# Reading the interface between a minibinder and Hcp

A phenylalanine on a loop offers a broad, oily surface to a binder approaching this site on Hcp, the type VI secretion system needle protein from Flavobacteriaceae. Around it lie a helix, a strand and another loop with aromatic side chains. The binder is an 84-residue helical miniprotein. All structures and outcomes here are computed, and none comes from an experiment.

Target sequence: MSFLSQLEINDKKYKILECTFDFDQPLDDSGRPSGRPRGGIILLTLEFTNETNLLTWMVSPTQQEDGKVTFFRQDGMSKMLSIEFTKAYCAKLSGYFNHTGNQPLKLRIKITAEEMNLNNVPFKNNWPVKQ

Starting binder: MDYAGMTPEEAFREAARRFFRRYPELRGRLSDDELGFLALIAFFASLMAASGATDEEIARLRERLLEAGPEDRDSFREFYREVQ

Folding the sequences together gives this model.
Amino acid sequence: MSFLSQLEINDKKYKILECTFDFDQPLDDSGRPSGRPRGGIILLTLEFTNETNLLTWMVSPTQQEDGKVTFFRQDGMSKMLSIEFTKAYCAKLSGYFNHTGNQPLKLRIKITAEEMNLNNVPFKNNWPVKQ
Amino acid sequence: MDYAGMTPEEAFREAARRFFRRYPELRGRLSDDELGFLALIAFFASLMAASGATDEEIARLRERLLEAGPEDRDSFREFYREVQ
């Protein structure tokens, strides 16, 4: 099944090649939940472009962005999955090239967000207020 | 900076060639992987400069990229070998 997927920030769109997000929940010794879920990290591999907005975001210690990751069905017009995030930092940006294929230079970014909404399932980190 | 008419991959390969021509003395002092990673940093810095980034922003880019993890360095290392 072929999907179109994109990252959108400030009306800029980037083609997503890989996406990983994690939520976890602390467990006790018996394997049962023992605390609030933790998460808000999205790892993306993007098709490289010559556009520099992500580089600017990565180098800023204070710039927060709202954005959305969308996976579309094969027709490219209807949504299959969306992840909305708010008050997010770009924690890391790096370049990547896989020598075993014809894949071009890629960008990898790590996004940490205060709030996320995965297909209308909300999640919020309780970050301390910075001084 | 003029990478006009190039794909992103072509632009990076050209930036890497320019970097290694500019600093040939480093070939004996740095590994190919370290040279490749420095070329990547120079490439991204040149993109930011061409887009009007300040000197401070470019300095922060260099700092953050130099601290990038080993995975990024391994991948860049492989790309560098293919470009040569």

That phenylalanine is target F48, and in the starting design binder residues P8, F43 and F44 gather around it. The binder's fourth helix lies against target M58 and V59. Each mutant is made from the current lead, the best design so far, and compared with it.

## F43L, S51Y and E82N

In binder helix 3, F43 rests on target F48 and S51 hydrogen-bonds to target T52; E82, in helix 5, has no steady partner. Together the mutations are predicted to diminish binding. The mutant cannot be placed reliably on Hcp, though losing either the aromatic ring or the small hydrogen-bonding serine is a plausible cost.

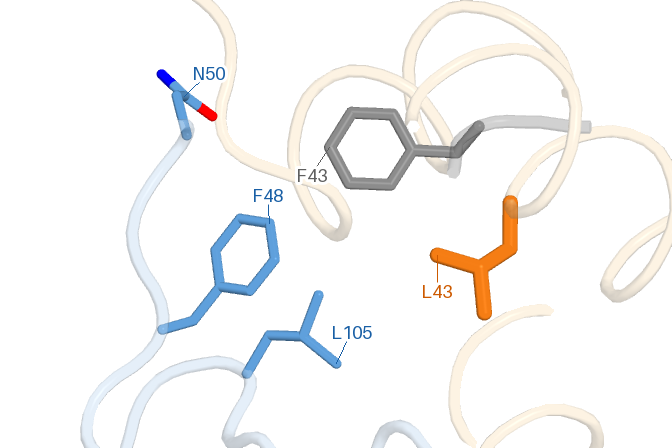
F43L overlaid on the lead's pose near target F48, N50 and L105, with the old side chain gray, the new one orange and target residues blue. Throughout, dashed lines are the polar contacts of just the one model drawn; the text counts only contacts that most of the models share.

## E9R

E9, in binder helix 1, only grazes target P104, and this mutation reverses its charge. Predicted affinity falls. No dependable pose emerges, and so faint an original contact does not explain the loss.

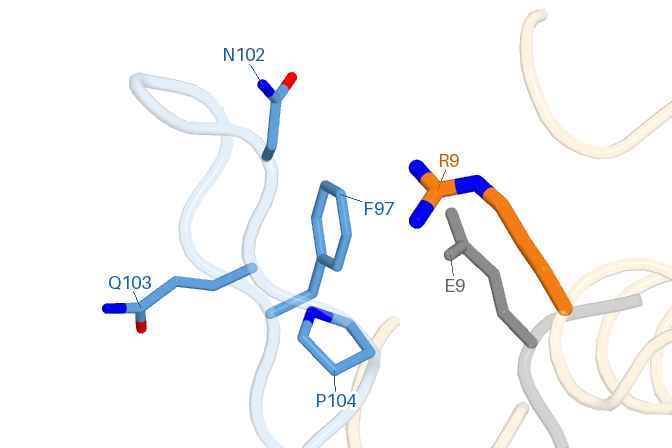
E9R overlaid on the lead's pose beside target F97, N102, Q103 and P104.

## F43L, L61Q and S75Y

Binder F43 meets target F48, L61 in helix 4 covers target V59, and S75 in helix 5 makes no lasting contact. This combination is expected to hurt. Its placement is uncertain, but shrinking one hydrophobic side chain and making another polar could weaken both patches.

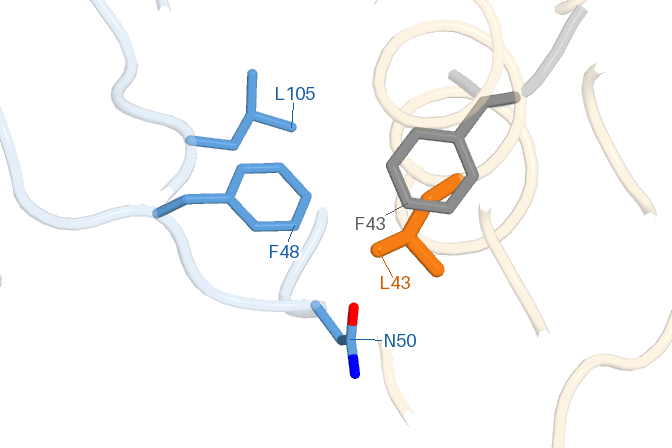
F43L superimposed on the lead's pose, with target F48, N50 and L105.

## F43L, F79W and E82H

The binder ring that touches target F48 again becomes leucine, now alongside mutations at F79 and E82, helix 5 positions without steady contacts. The mutant is inferior by the score and has no trustworthy pose. Suspicion falls on the recurring F43L, although it is never tested alone.

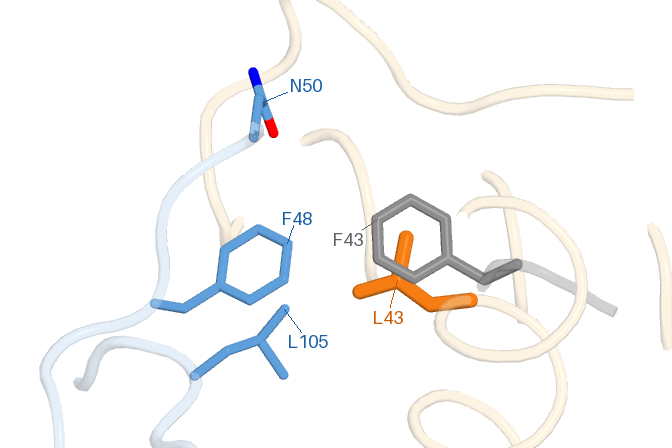
F43L beside target F48, N50 and L105.

## F43V, L61Y, D72E and F79W

Binder F43 and L61 touch target F48 and V59 respectively, while loop residue D72 and helix 5 residue F79 lack regular partners. The set is predicted to be damaging, and the binding geometry is unresolved. Valine is short and favors helices less than leucine does, so it may replace the ring poorly; tyrosine may also be too bulky at 61.

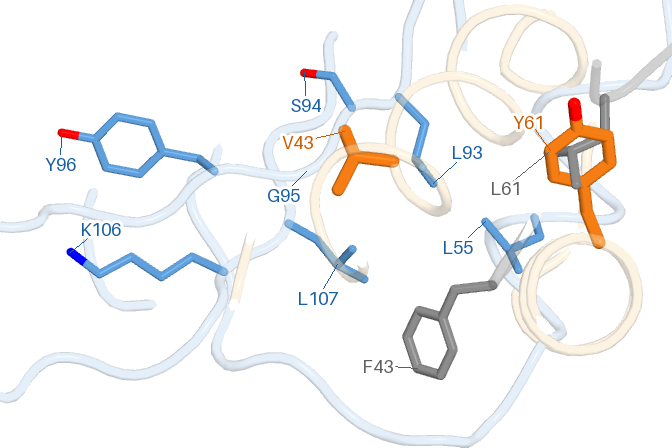
F43V and L61Y overlaid on the lead's pose, with target residues including L55, L93, Y96 and L107.

## F76Y

Binder F76, in helix 5, has no consistent contact with Hcp, and tyrosine adds just a hydroxyl. The mutation is expected to hurt. With no reliable pose, the contacts offer no explanation.

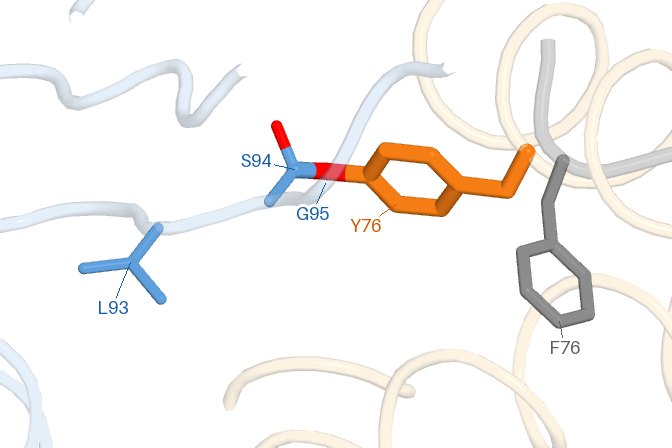
F76Y near target L93, S94 and G95.

## F44L

From binder helix 3, F44 reaches a hydrophobic cluster of target F48, L55 and L107. With leucine there, predicted affinity falls, and the starting design remains the current lead. The mutant's placement is doubtful; the smaller side chain may leave this version of the interface underfilled.

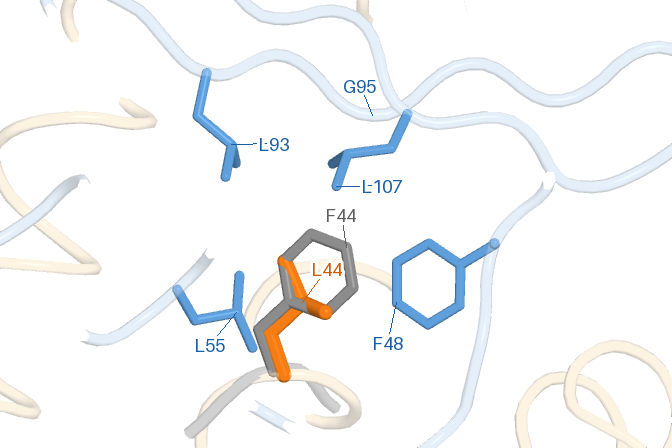
F44L among target F48, L55, L93, G95 and L107.

## E9R, L40F and F44L

This mutant changes binder E9, which brushes target P104; L40, which lies over target G95; and F44, which touches target F48, L55 and L107. The combination is predicted to boost binding greatly and becomes the current lead.

R9 now lies against target F97 and hydrogen-bonds to the backbone of target N98 and Q103. F40 covers target G95, and L44 keeps target F48 and L55. Elsewhere, binder P8 reaches target L105, while binder E71 and S75 gain hydrogen bonds to target S94 and the F97 backbone, respectively.

E9R and F44L are each unfavorable alone, so context matters. Glycine has no side chain, leaving room for a ring, and a larger residue at 40 may complement a smaller one a helical turn away at 44. No mutant isolates L40F, however.

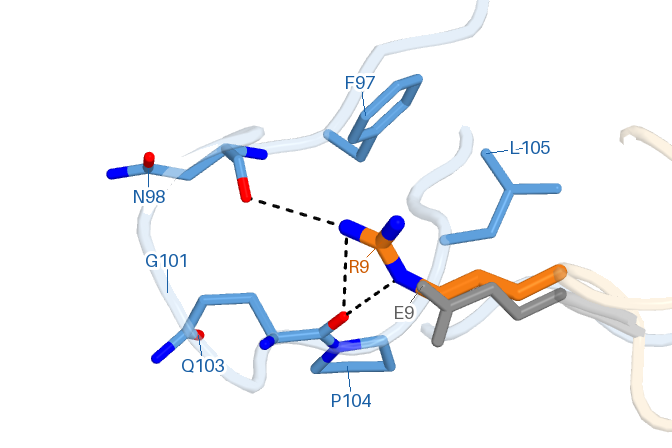
E9R beside target F97, N98, G101, Q103, P104 and L105.

## L47N, L61Y and E71Y

In the new lead, binder L47 touches target F48 and N50, and L61 touches target V59. Binder loop residue E71 hydrogen-bonds to target S94 and forms a salt bridge with target R108. Predicted affinity falls sharply with these mutations, and no credible pose remains. A polar residue beside target F48, extra bulk at 61 and the lost charge could each contribute.

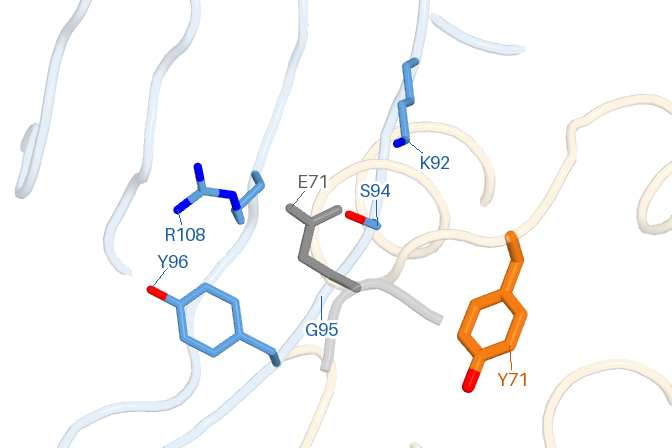
E71Y overlaid on the lead's pose near target K92, S94, Y96 and R108.

## L61K

Lysine replaces the binder leucine that sits against target V59. This single mutation is predicted to be highly damaging. Although the mutant cannot be positioned with confidence, a likely reason is the cost of taking a charged group out of water and setting it against a nonpolar surface.

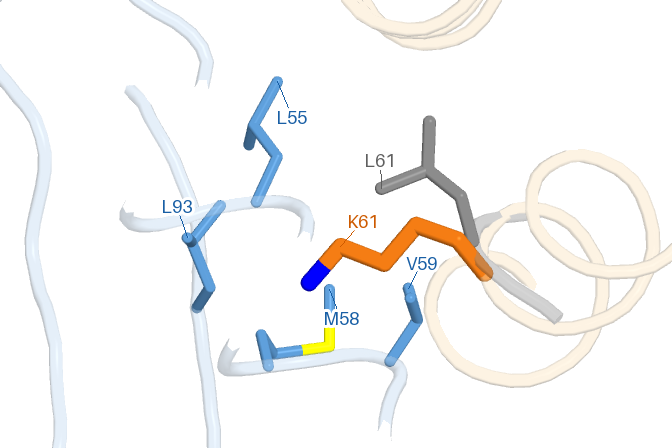
L61K overlaid on the lead's pose among target L55, M58, V59 and L93.

## L61M, R64E and F76D

Binder L61 and R64 lean on target V59 and M58 respectively, and F76 skims target G95 and Y96. By the score, the mutant is far inferior, and its pose is unsettled. Methionine is a fairly conservative replacement, so the new carboxylates are the likelier culprits, though the effects cannot be separated.

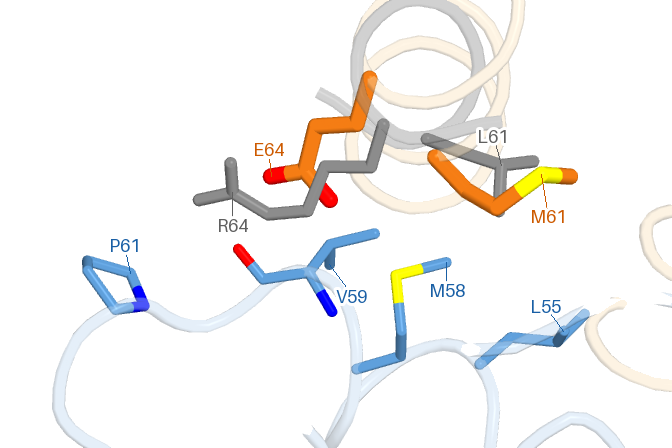
R64E and L61M superimposed on the lead's pose, with target L55, M58, V59 and P61.

## Y3F, L47V and R60K

Binder Y3, in the opening loop, brushes target N50; L47 meets target F48 and N50; and R60 lies across target V59 and P61. These mutations are predicted to diminish binding.

F3 has no steady contact, V47 keeps only target F48, and K60 keeps only target V59. Binder M6 also loses its backbone hydrogen bond to target N50, and P8 leaves target T49. Trimming these side chains seems to loosen the hold on that target loop.

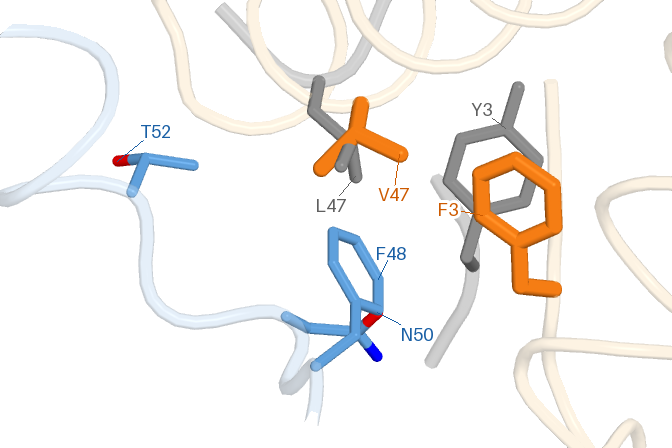
L47V and Y3F near target F48, N50 and T52.

## L47Y, A68D, S75Y and F76Q

Binder L47 contacts target F48 and N50, and S75 hydrogen-bonds to the backbone of target F97. A68 only grazes target K92, as F76 does target G95 and Y96. The set is expected to hurt badly. There is no firm pose to inspect, but the tyrosines may crowd the interface, and the serine's hydrogen bond is probably lost.

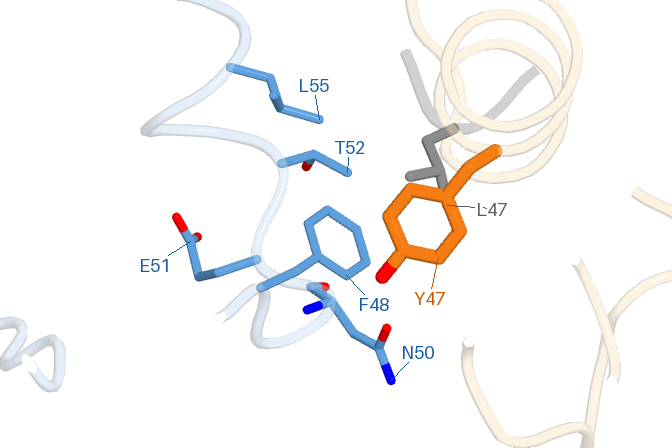
L47Y beside target F48, N50, E51, T52 and L55.

## R9E

Binder R9, which rests on target F97 and bonds to the backbone of target N98 and Q103, returns to glutamate. Predicted affinity falls steeply, and the pose becomes uncertain. Arginine can donate hydrogen bonds to backbone carbonyls, which glutamate cannot. Since E9R alone is unfavorable in the starting design, this benefit appears to depend on the altered helix 3.

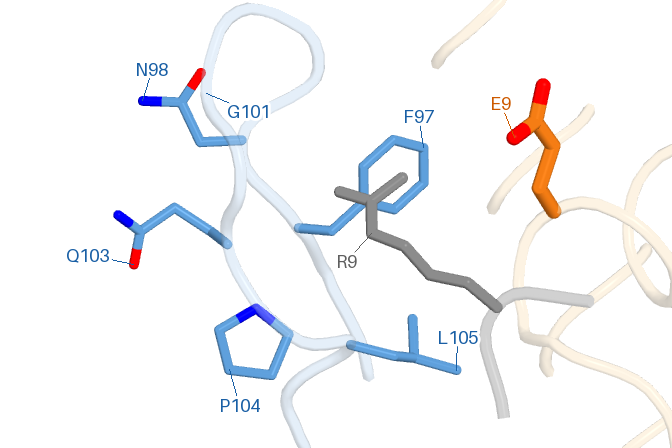
R9E overlaid on the lead's pose near target F97, N98, Q103 and P104.

## S75M, F76Y, E78F and F79L

All these positions lie in binder helix 5. S75 bonds to the backbone of target F97, F76 skims target G95 and Y96, E78 touches target H99, and F79 touches target F97. The mutations are predicted to be advantageous, and this mutant becomes the current lead.

M75 stretches along target G95, Y96 and F97, while Y76 just reaches target G95. F78 contacts both target F97 and H99, and L79 stays on target F97. Some packing disappears, including binder F12 on target F97 and binder L65 on target L93. A ring at 78 plausibly suits this aromatic loop, but the gain belongs to the group.

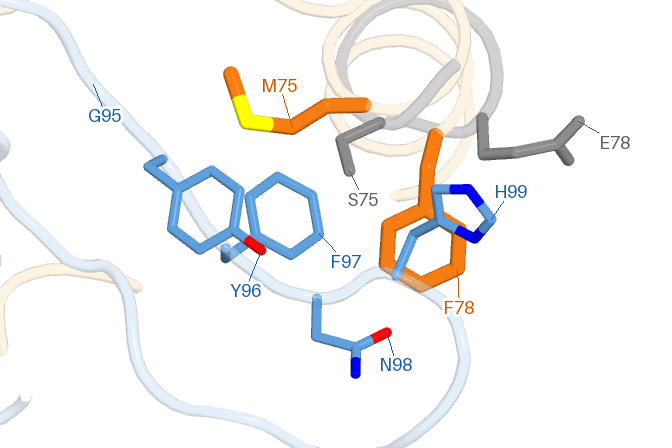
S75M and E78F along target G95, Y96, F97, N98 and H99.

## P8S, R9Q, R60A and R64L

Binder P8 touches target F48 and L105, and R64 touches target M58. R9 and R60 hydrogen-bond to the target backbone at Q103 and V59, respectively. The resulting mutant is inferior by the score.

S8 keeps target F48 but loses L105, while Q9 preserves the bond to target Q103. A60 touches target V59 without a hydrogen bond, and L64 covers target M58 and V59. The new packing, including binder F43 on target L105, may not repay what proline and the arginines provide.

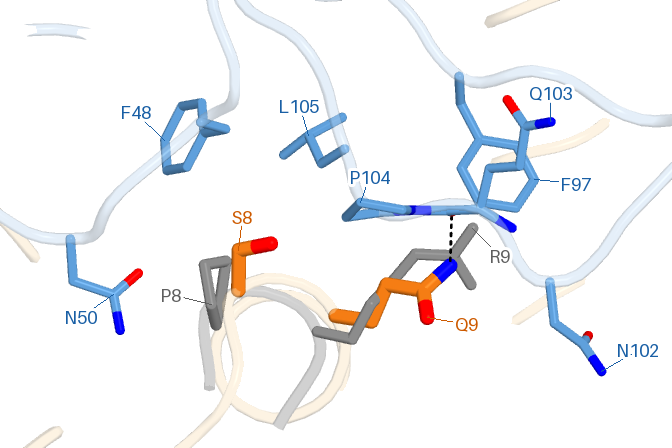
R9Q and P8S near target F48, F97, Q103, P104 and L105.

## M6N, L44W and E57H

The backbone of binder M6 bonds to target N50, L44 nestles against target F48 and L55, and E57 touches target V59. These mutations are predicted to diminish binding severely, leaving no convincing pose. Tryptophan may be too large for position 44, especially with F40 nearby, though the other mutations could share the blame.

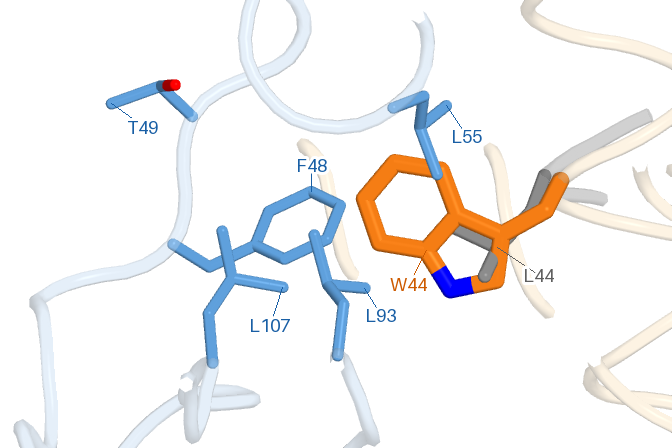
L44W among target F48, T49, L55, L93 and L107.

## M75S

Binder M75, lying along target G95, Y96 and F97, returns to serine. Predicted affinity rises, making this mutant the current lead.

S75 regains its hydrogen bond to the backbone of target F97, and Y76 forms one to the backbone of target G95. Binder F40 and D72 reach target F48 and Y96 respectively, although E71 loses a salt bridge with target K92. The small serine probably lets helix 5 settle against the target backbone. The earlier helix 5 gain thus appears to come from the other mutations, despite S75M.

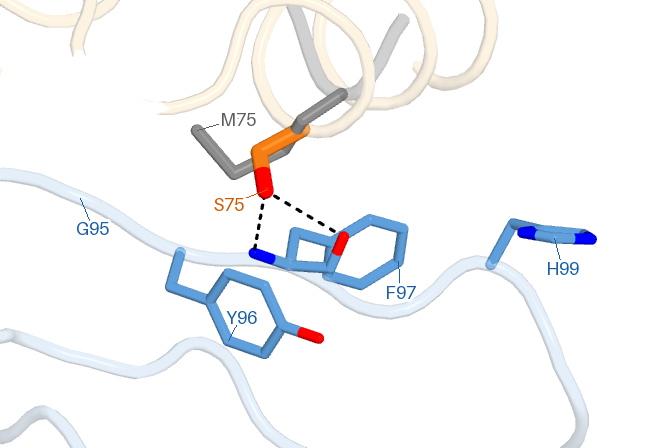
M75S beside target G95, Y96, F97 and H99.

## The resulting design

This last mutant is the best overall and is far superior to the start by the score. It carries E9R, L40F, F44L, F76Y, E78F and F79L, and its interface is modelled with confidence.

Final binder: MDYAGMTPREAFREAARRFFRRYPELRGRLSDDELGFLAFIAFLASLMAASGATDEEIARLRERLLEAGPEDRDSYRFLYREVQ

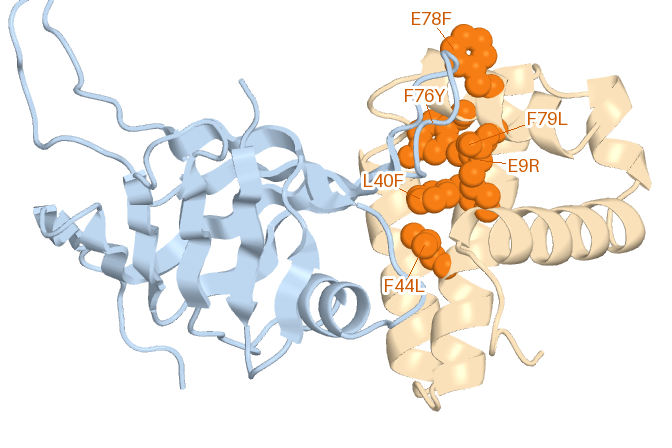
The final complex, with the target pale blue, the binder pale orange and side chains that differ from the start as orange spheres.

## What Hcp wants from a binder

The predictions favor a fitted hydrophobic center around target F48 and L55, supplied by binder P8, F40, F43, L44, L47 and M48, with S51 hydrogen-bonding to target T52. F40 and L44 are favored as a set with R9, which reaches the target backbone at Q103. Against target M58 and V59, the preferred arrangement is leucine at binder position 61 flanked by arginines at 60 and 64.

Along target S94 to H99, the predictions favor hydrogen bonds from binder E71, S75 and Y76, with nonpolar F78 and L79 against target F97. Tyrosine at 76 is favored only in company, since alone it is predicted to hurt the starting design.

The clearest things to avoid are lysine at 61, methionine in place of serine at 75, and glutamate at 9 once helix 3 is repacked. Smaller residues at 43, tryptophan at 44, replacements for L47 and acids at 64, 68 or 76 also look unfavorable, although that evidence comes only from combined mutations.